Side-chain changes in a minibinder against a RadC-like JAB domain protein

The target is a RadC-like JAB domain-containing protein from unclassified Candidatus Epulonipiscium, possibly a single domain of it, with the sequence: MEKKIVMALNSADKKIFFEPQFDDMPSGLKEELKAGIIKLTDQVKGIIVVSFNENGNLIIEHQDAFPDEINVDYVINEFLNSKTQLLKSLKIWYLIYKTKEGKLAREALLKPNRPVR

The starting design is a 76-residue minibinder with the sequence: RRRRRRRRYEFDDDNDEELRRLLRRLRGARTEEELFRFFRLFVRVLFGDDLDDDADVDRRARFFARMFYRDFFAAQ

Backbone model:
């Protein structure tokens, strides 16, 4: 409920879903995220769902009928540890563009000075 | 239809309150260079004590400062 899905992949049929409300993600960040998640689905089987929580922290959920849970834990945690720079950049972007606090900050920048009215 | 064996993994660096406080300071920046200094603070909070490479901090801060500046100040 507090999370927003950003993309989903099924490794079996290679279907990729990317949420349209996140199409405004900067293309460099978006391409690096997609490439990383696609590579992840080459290492584990099943369905991977990528979400942001309300604070811009990335969540990866994995579903499979017969997962090798130790290998899946290792592979996904290695992805998170090896992609910290990407994930932190996405968090900054999310906080600015996808939260109420970010919207207020952007609106304040559009008003160059407080007019005396 | 088969949604057996679901596992959840979360990126979390426990700095959300400080980042939201920094967002409130953003309202004072007017130039790309001021945005760069602001985003350097943001990146420092997020990438934190474990980063030794100021060049990567600066590169990320300039990326956001340039993006943000273009969005709000230099619409040509």
């Amino acid at each position: 409920m507090e999370k927003k899905i950003v993309m989903a992949l099924n490794s079996a049929d290679k279907k990729i879903f990317f949420e349209p409300q996140f199409d405004d993600m900067p293309s460099g960040l978006k391409e690096e995220l997609k490439a990383g998640i696609i590579k992840l689905t080459d290492q584990v089987k099943g369905i991977i769902v990528v979400s942001f929580n309300e604070n811009g922290n990335l969540i990866i959920e994995h579903q499979d009928a017969f997962p090798d849970e130790i290998n899946v834990d290792y592979v996904i945690n290695e992805f998170l540890n090896s992609k910290t720079q990407l994930l932190k950049s996405l968090k900054i972007w999310y906080l600015i563009y996808k939260t109420k606090e970010g919207k207020l900050a952007r609106e304040a920048l559009l008003k160059p000075n407080r007019p005396v009215r | 239809r088969r949604r057996r064996r679901r596992r959840r993994y979360e990126f979390d660096d426990d700095n959300d309150e400080e980042l939201r406080r920094l967002l409130r300071r953003l309202r004072g920046a007017r130039t790309e260079e001021e945005l760069f200094r602001f985003f350097r603070l943001f990146v420092r909070v997020l990438f934190g004590d474990d980063l030794d490479d100021d060049a990567d901090v600066d590169r990320r801060a300039r990326f956001f400062a340039r993006m943000f500046y273009r969005d709000f100040f230099a619409a040509q």

The site has two parts. The binder's N-terminal strand pairs with a target strand running through L58, I60 and H62, while its three helices cover a helical target surface where I92, L95, I96 and L109 lie among charged residues such as K88, K91 and E101. All structures and binding effects described here are computed, not measured. Each mutant is compared with its parent, the best design up to that point.

D12N alters a binder loop residue that only grazes target N57. Bearing this substitution, the binder is predicted to bind with about unchanged strength. The asparagine makes no lasting contact, suggesting a peripheral position, and the parent stays.

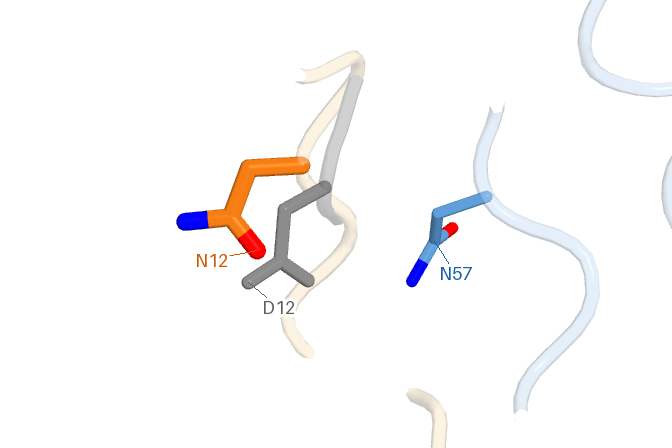
D12N beside target N57, with the old side chain in gray, the new in orange and the target's residues in blue. Here and below, any dashes link polar atoms that lie close in one sampled model; the text goes by what most predictions agree on, which may be fewer bonds.

R6G+L23V+R60E replaces binder residues that touch, respectively, target Q63, target L95 and E101, and target Q85. Following these changes, the binder is expected to bind about as tightly as the parent, which is retained. G6 gives up the Q63 contact, V23 adds target I96, and E60 hydrogen bonds to target Q85 and S89. Gains and losses may cancel.

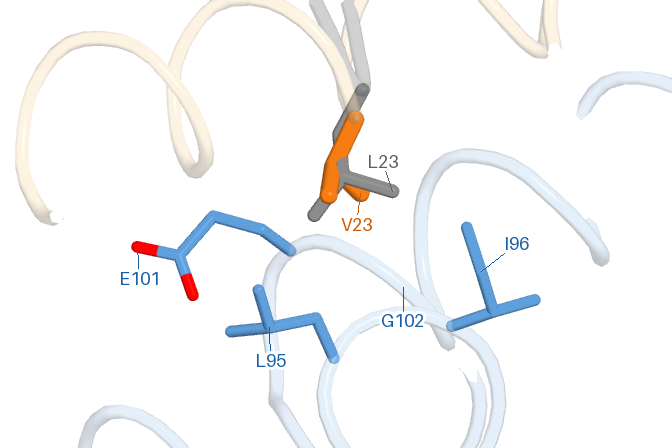
L23V with target L95, I96 and E101.

R7I removes a strand arginine that forms salt bridges with target E69 and D73. The variant's predicted affinity is maintained, and the change is not kept. Isoleucine preserves the backbone hydrogen bond to target H62, and the salt bridges appear dispensable, as solvent-exposed ion pairs often are.

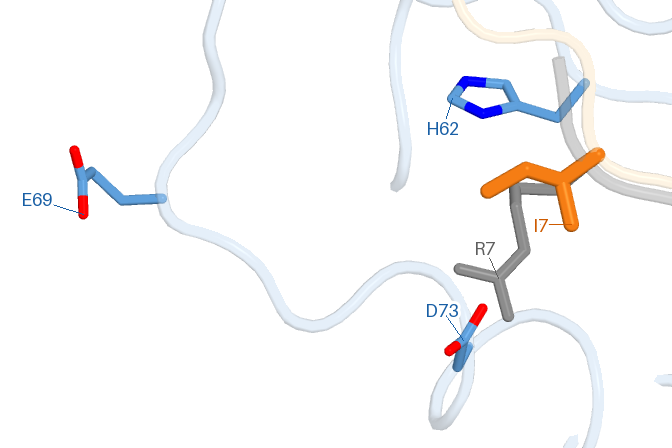
R7I with target H62, E69 and D73.

V45I enlarges a residue of the binder's second helix that has no steady contact with the target. The variant is modelled to bind about as well, leaving the parent in place. Isoleucine does not engage the target either.

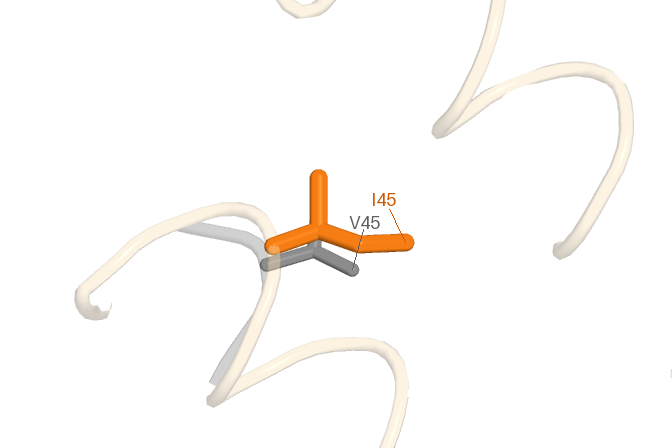
V45I, with no target residue close enough to be drawn.

F68V shrinks a third-helix residue that lies against target I96, Y97, R106 and L109. With this substitution, the binder is predicted to bind more strongly, and it becomes the parent. Valine touches only target Y97, while binder M67 gains target W93. The ring may have been too bulky for the helix to settle well, despite its broader contacts.

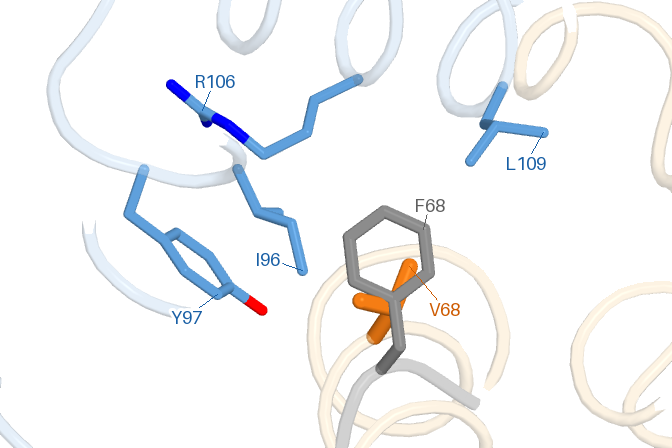
F68V with target I96, Y97, R106 and L109.

R20H+L46V+F64W alters all three binder helices. R20 hydrogen bonds to target N55 and the E54 backbone, L46 touches target K88, K91 and I92, and F64 rests on target S89, I92 and W93. Following these changes, the binder is expected to bind more tightly, and all three are carried forward. H20 hydrogen bonds to target N55 and E101, V46 loses target K91, and W64 extends to target L29. The larger ring plausibly fills more hydrophobic space, but this mutant cannot separate the three effects.

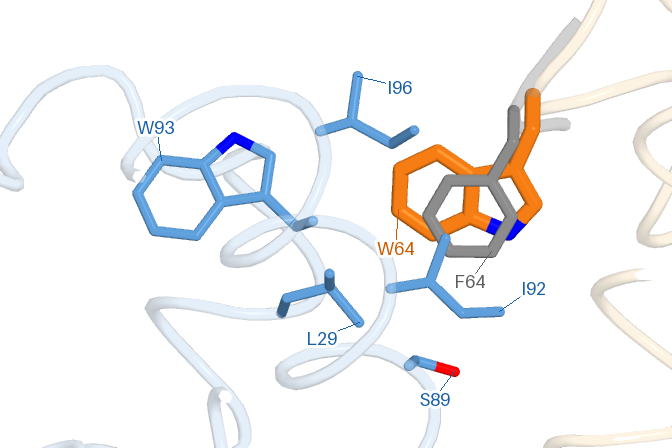
F64W with target L29, S89, I92 and W93.

V68F restores the original phenylalanine where valine touches target Y97. Predicted affinity decreases sharply, and valine stays. The ring regains target I96, R106 and L109, but binder F42 loses target I92 and L95. Both directions of this exchange suggest that bulk at position 68 disturbs packing elsewhere.

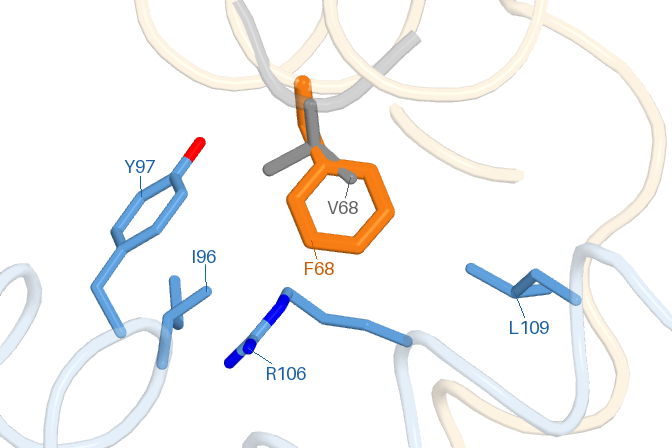
V68F with target I96, Y97, R106 and L109.

F72Y adds a hydroxyl to a third-helix ring that contacts target R106, L109 and L110. The variant is computed to bind about as well and is not adopted. Tyrosine keeps the two leucines and finds no hydrogen bond on the target, so either ring seems adequate.

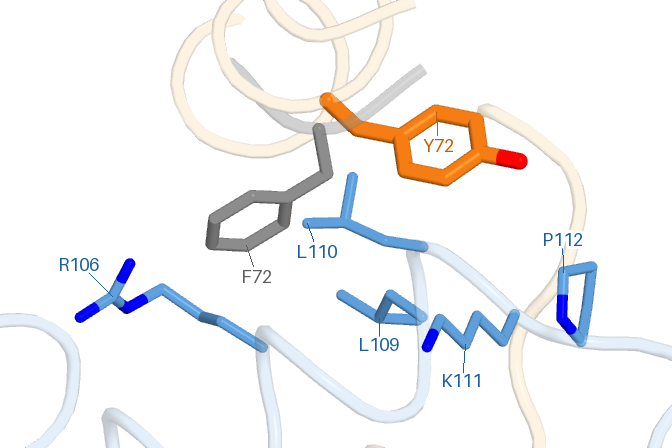
F72Y with target R106, L109 and L110.

L35R places a long, charged side chain at a second-helix position with no persistent target contact. Bearing it, the binder is predicted to bind more strongly and becomes the parent. The arginine lies along target A108, L109 and K111 and hydrogen bonds to the backbone of A108 and K111. It probably caps the end of this target helix, where free carbonyls suit a positively charged donor. Binder F39 and F42 also gain target L109 and I96, respectively.

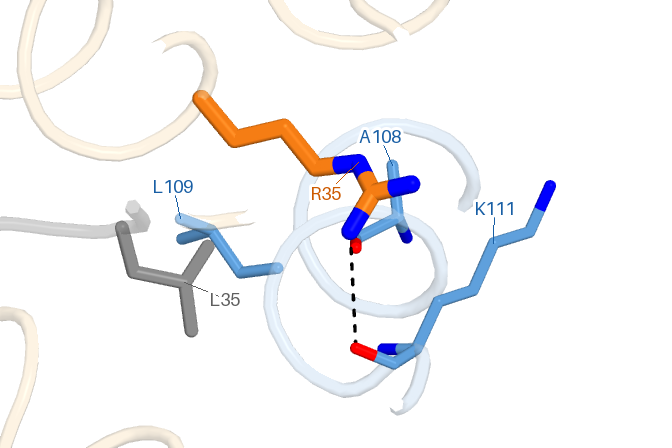
L35R with target A108, L109 and K111, the old binder laid onto the new pose.

F42H changes a second-helix ring that sits on target I92, L95 and I96. The binder is then expected to bind far less tightly, and the change is dropped. Histidine holds none of these contacts, probably because it is too polar for this aliphatic patch. Binder R35 also loses its hydrogen bonds to the target backbone.

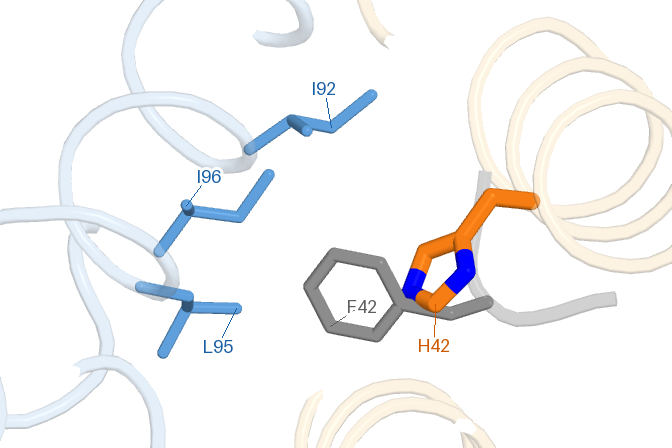
F42H with target I92, L95 and I96.

F47Y modifies a second-helix residue that touches target K88, S89 and I92. The variant's predicted affinity decreases, so phenylalanine remains. Tyrosine keeps these contacts and adds a hydrogen bond to target S89, but binder F39 and V43 lose target I96 and I92, respectively. Accommodating the hydroxyl may cost more in packing than the bond returns.

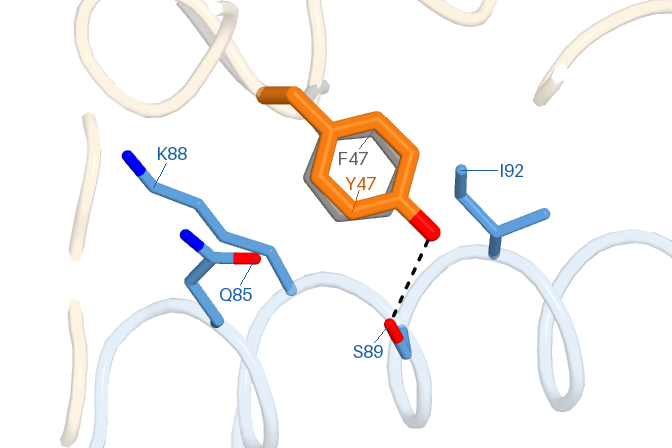
F47Y with target Q85, K88, S89 and I92.

R8E reverses the charge of a strand residue lying over target I59 and E61. The variant is modelled to bind about as well, and the parent stands. Glutamate forms a salt bridge with target K3 but sits near the like charge of target E61, and the two effects may offset each other.

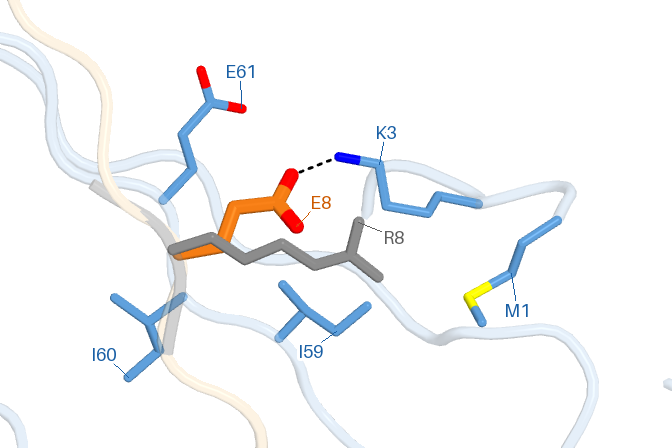
R8E with target K3, I59 and E61.

W64F reverts the third-helix tryptophan that contacts target L29, S89, I92 and W93. With this substitution, the binder is predicted to bind much less strongly, and tryptophan is kept. Phenylalanine falls short of target L29, and binder R35 loses its capping bonds. This isolates one of the three changes adopted together and suggests that, in the present parent, the larger ring helps seat the helices.

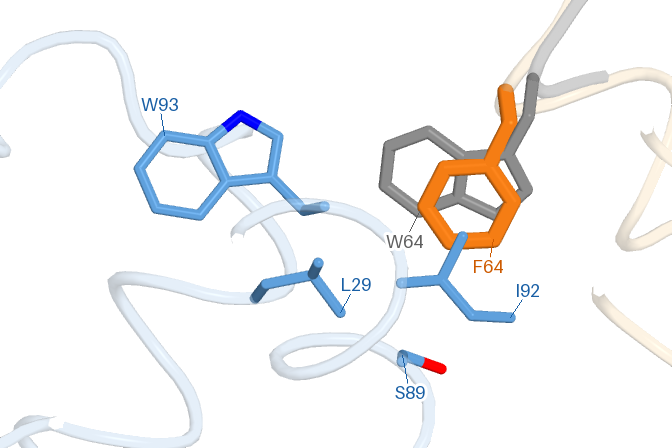
W64F with target L29, S89, I92 and W93.

Y69H replaces a third-helix tyrosine that leans on target L110 and hydrogen bonds to the backbone of target L109. Following this change, the binder is expected to bind far less tightly, so the parent is unchanged. Histidine makes neither contact, probably for lack of reach, and the bonds from binder R35 to the same helix end disappear as well.

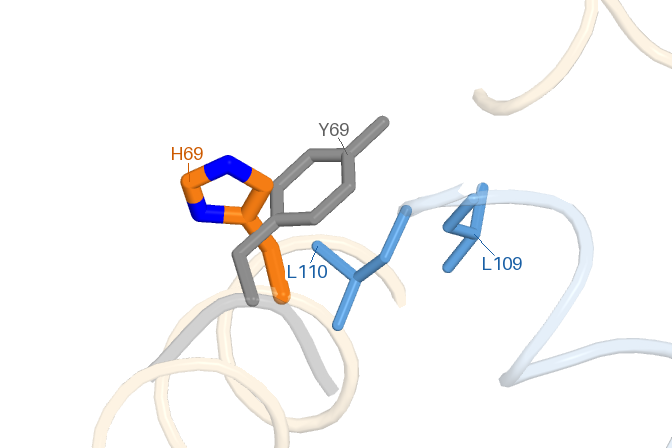
Y69H with target L109 and L110.

R5Q+R27Y+M67H alters the strand and the first and third helices. R5 pairs with the target backbone at D64, touches P67 and forms a salt bridge with E69; R27 touches target L104, and M67 target P26. Predicted affinity decreases greatly, and the set is discarded. Q5 loses the salt bridge, Y27 adds target A105 and A108, and H67 leaves target P26. Losing the methionine's nonpolar contact may contribute, but no single change can be blamed.

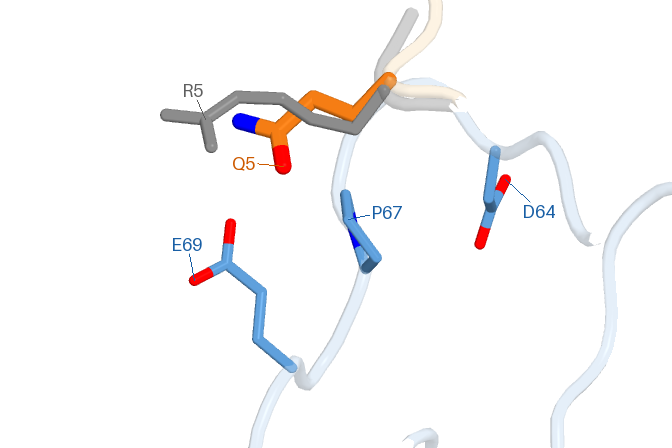
R5Q with target D64, P67 and E69.

R6K+Y9P+E32R changes two strand residues and one in the second helix. R6 brushes target E61 to Q63 and E32 brushes target N113, whereas Y9 pairs with the target backbone at I60, hydrogen bonds to D73 and touches I76. The variant is computed to bind about as well and is not carried forward. K6 and P9 make no steady contact, and strand pairing at target H62 and D64 is lost, consistent with proline's poor fit in a strand. New hydrogen bonds from R32 to target K111 and N113 may compensate, or this part of the strand may contribute little.

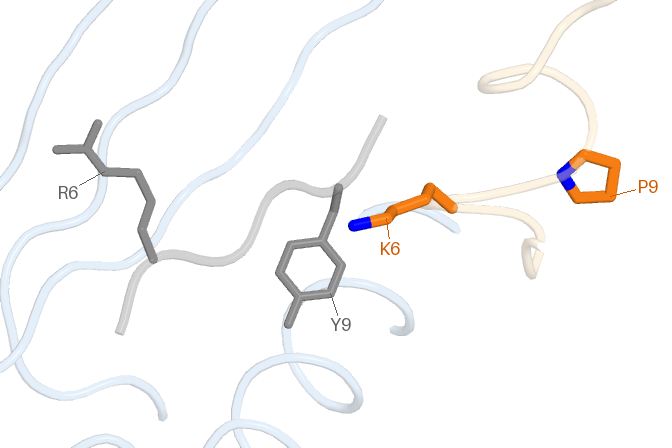
Y9P and R6K, the old binder laid onto the new pose, with no target residue close enough to be drawn.

D13E lengthens a loop residue that forms a salt bridge with target K88. Bearing this change, the binder is predicted to bind with similar strength, and aspartate stays. Glutamate makes the same bridge, so either length appears to serve.

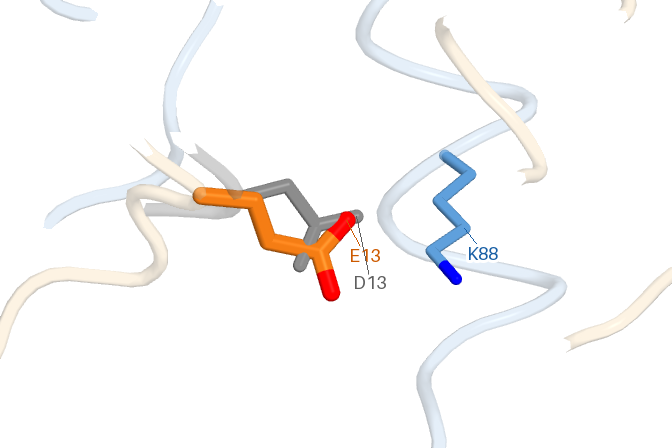
D13E with target K88.

D71K reverses the charge of a third-helix residue that touches and hydrogen bonds to target Y97. The resulting binder is expected to bind far less tightly and is set aside. Lysine still touches Y97 but cannot accept a hydrogen bond from its hydroxyl, a likely part of the cost. Binder R35 also loses its bond to target K111.

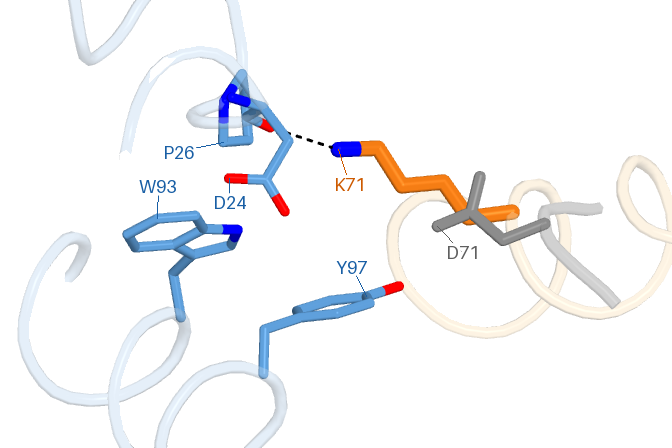
D71K with target D24, P26, W93 and Y97.

R27Y+V46Y+M67V replaces helical residues that contact, respectively, target L104, target K88 and I92, and target P26. The variant's predicted affinity decreases steeply, and the parent is retained. All those contacts persist, Y27 adds target A105 and A108, and the Y46 backbone bonds to target K88. The local contacts do not explain the result, although losses at binder N15, L26 and R35 suggest a shifted fit. Both mutants that combine R27Y with a change at M67 fare poorly, but neither position is tested alone.

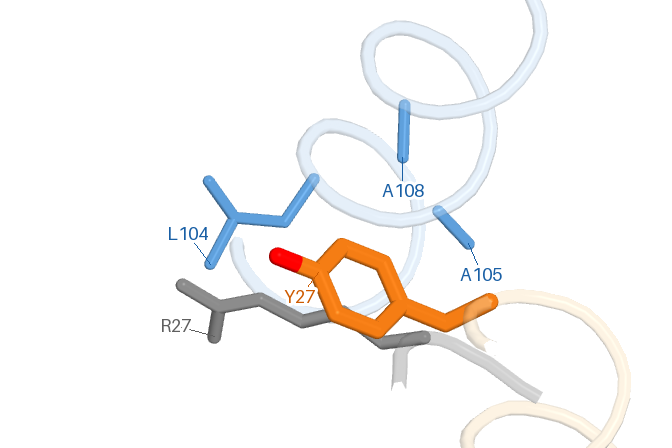
R27Y with target L104, A105 and A108.

The best design overall carries R20H+L35R+L46V+F64W+F68V and is predicted to bind far better than the starting design, with a confidently modelled interface. Its sequence is: RRRRRRRRYEFDDDNDEELHRLLRRLRGARTEEERFRFFRLFVRVVFGDDLDDDADVDRRARFWARMVYRDFFAAQ

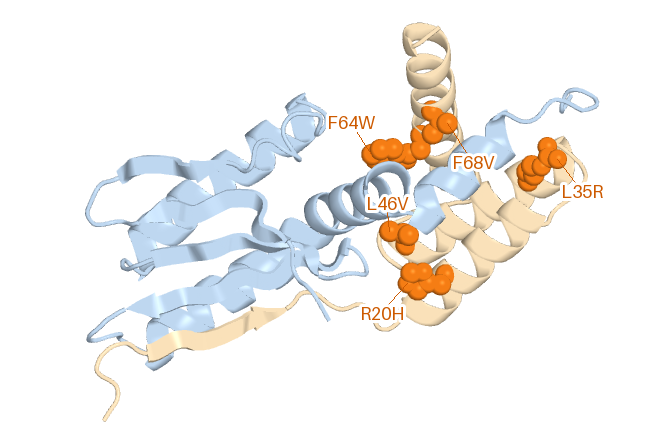
The whole final complex, with the target in pale blue, the binder in pale orange and the side chains that differ from the start as orange spheres.

The predictions favor a binder with closely fitted hydrophobic side chains over the target's helices: phenylalanine at 42 against target I92, L95 and I96, phenylalanine at 47 beside target K88 and S89, tryptophan at 64 reaching target L29, and the smaller valine at 68. Around this core they favor long hydrogen-bond donors, arginine at 35 and tyrosine at 69, directed at the target backbone from A108 to K111, and an acceptor, aspartate at 71, for target Y97. Binder H20, V46 and M67 are compatible with this arrangement, though their separate contributions are unresolved.

The predictions disfavor histidine at 42 or 69, tyrosine at 47, phenylalanine at 64 or 68, and lysine at 71, while the binder's strand and the following loop tolerate every change tried. Added contacts at one position do not reliably improve predicted binding, particularly when the hydrophobic core or the cap on the target helix loosens at the same time.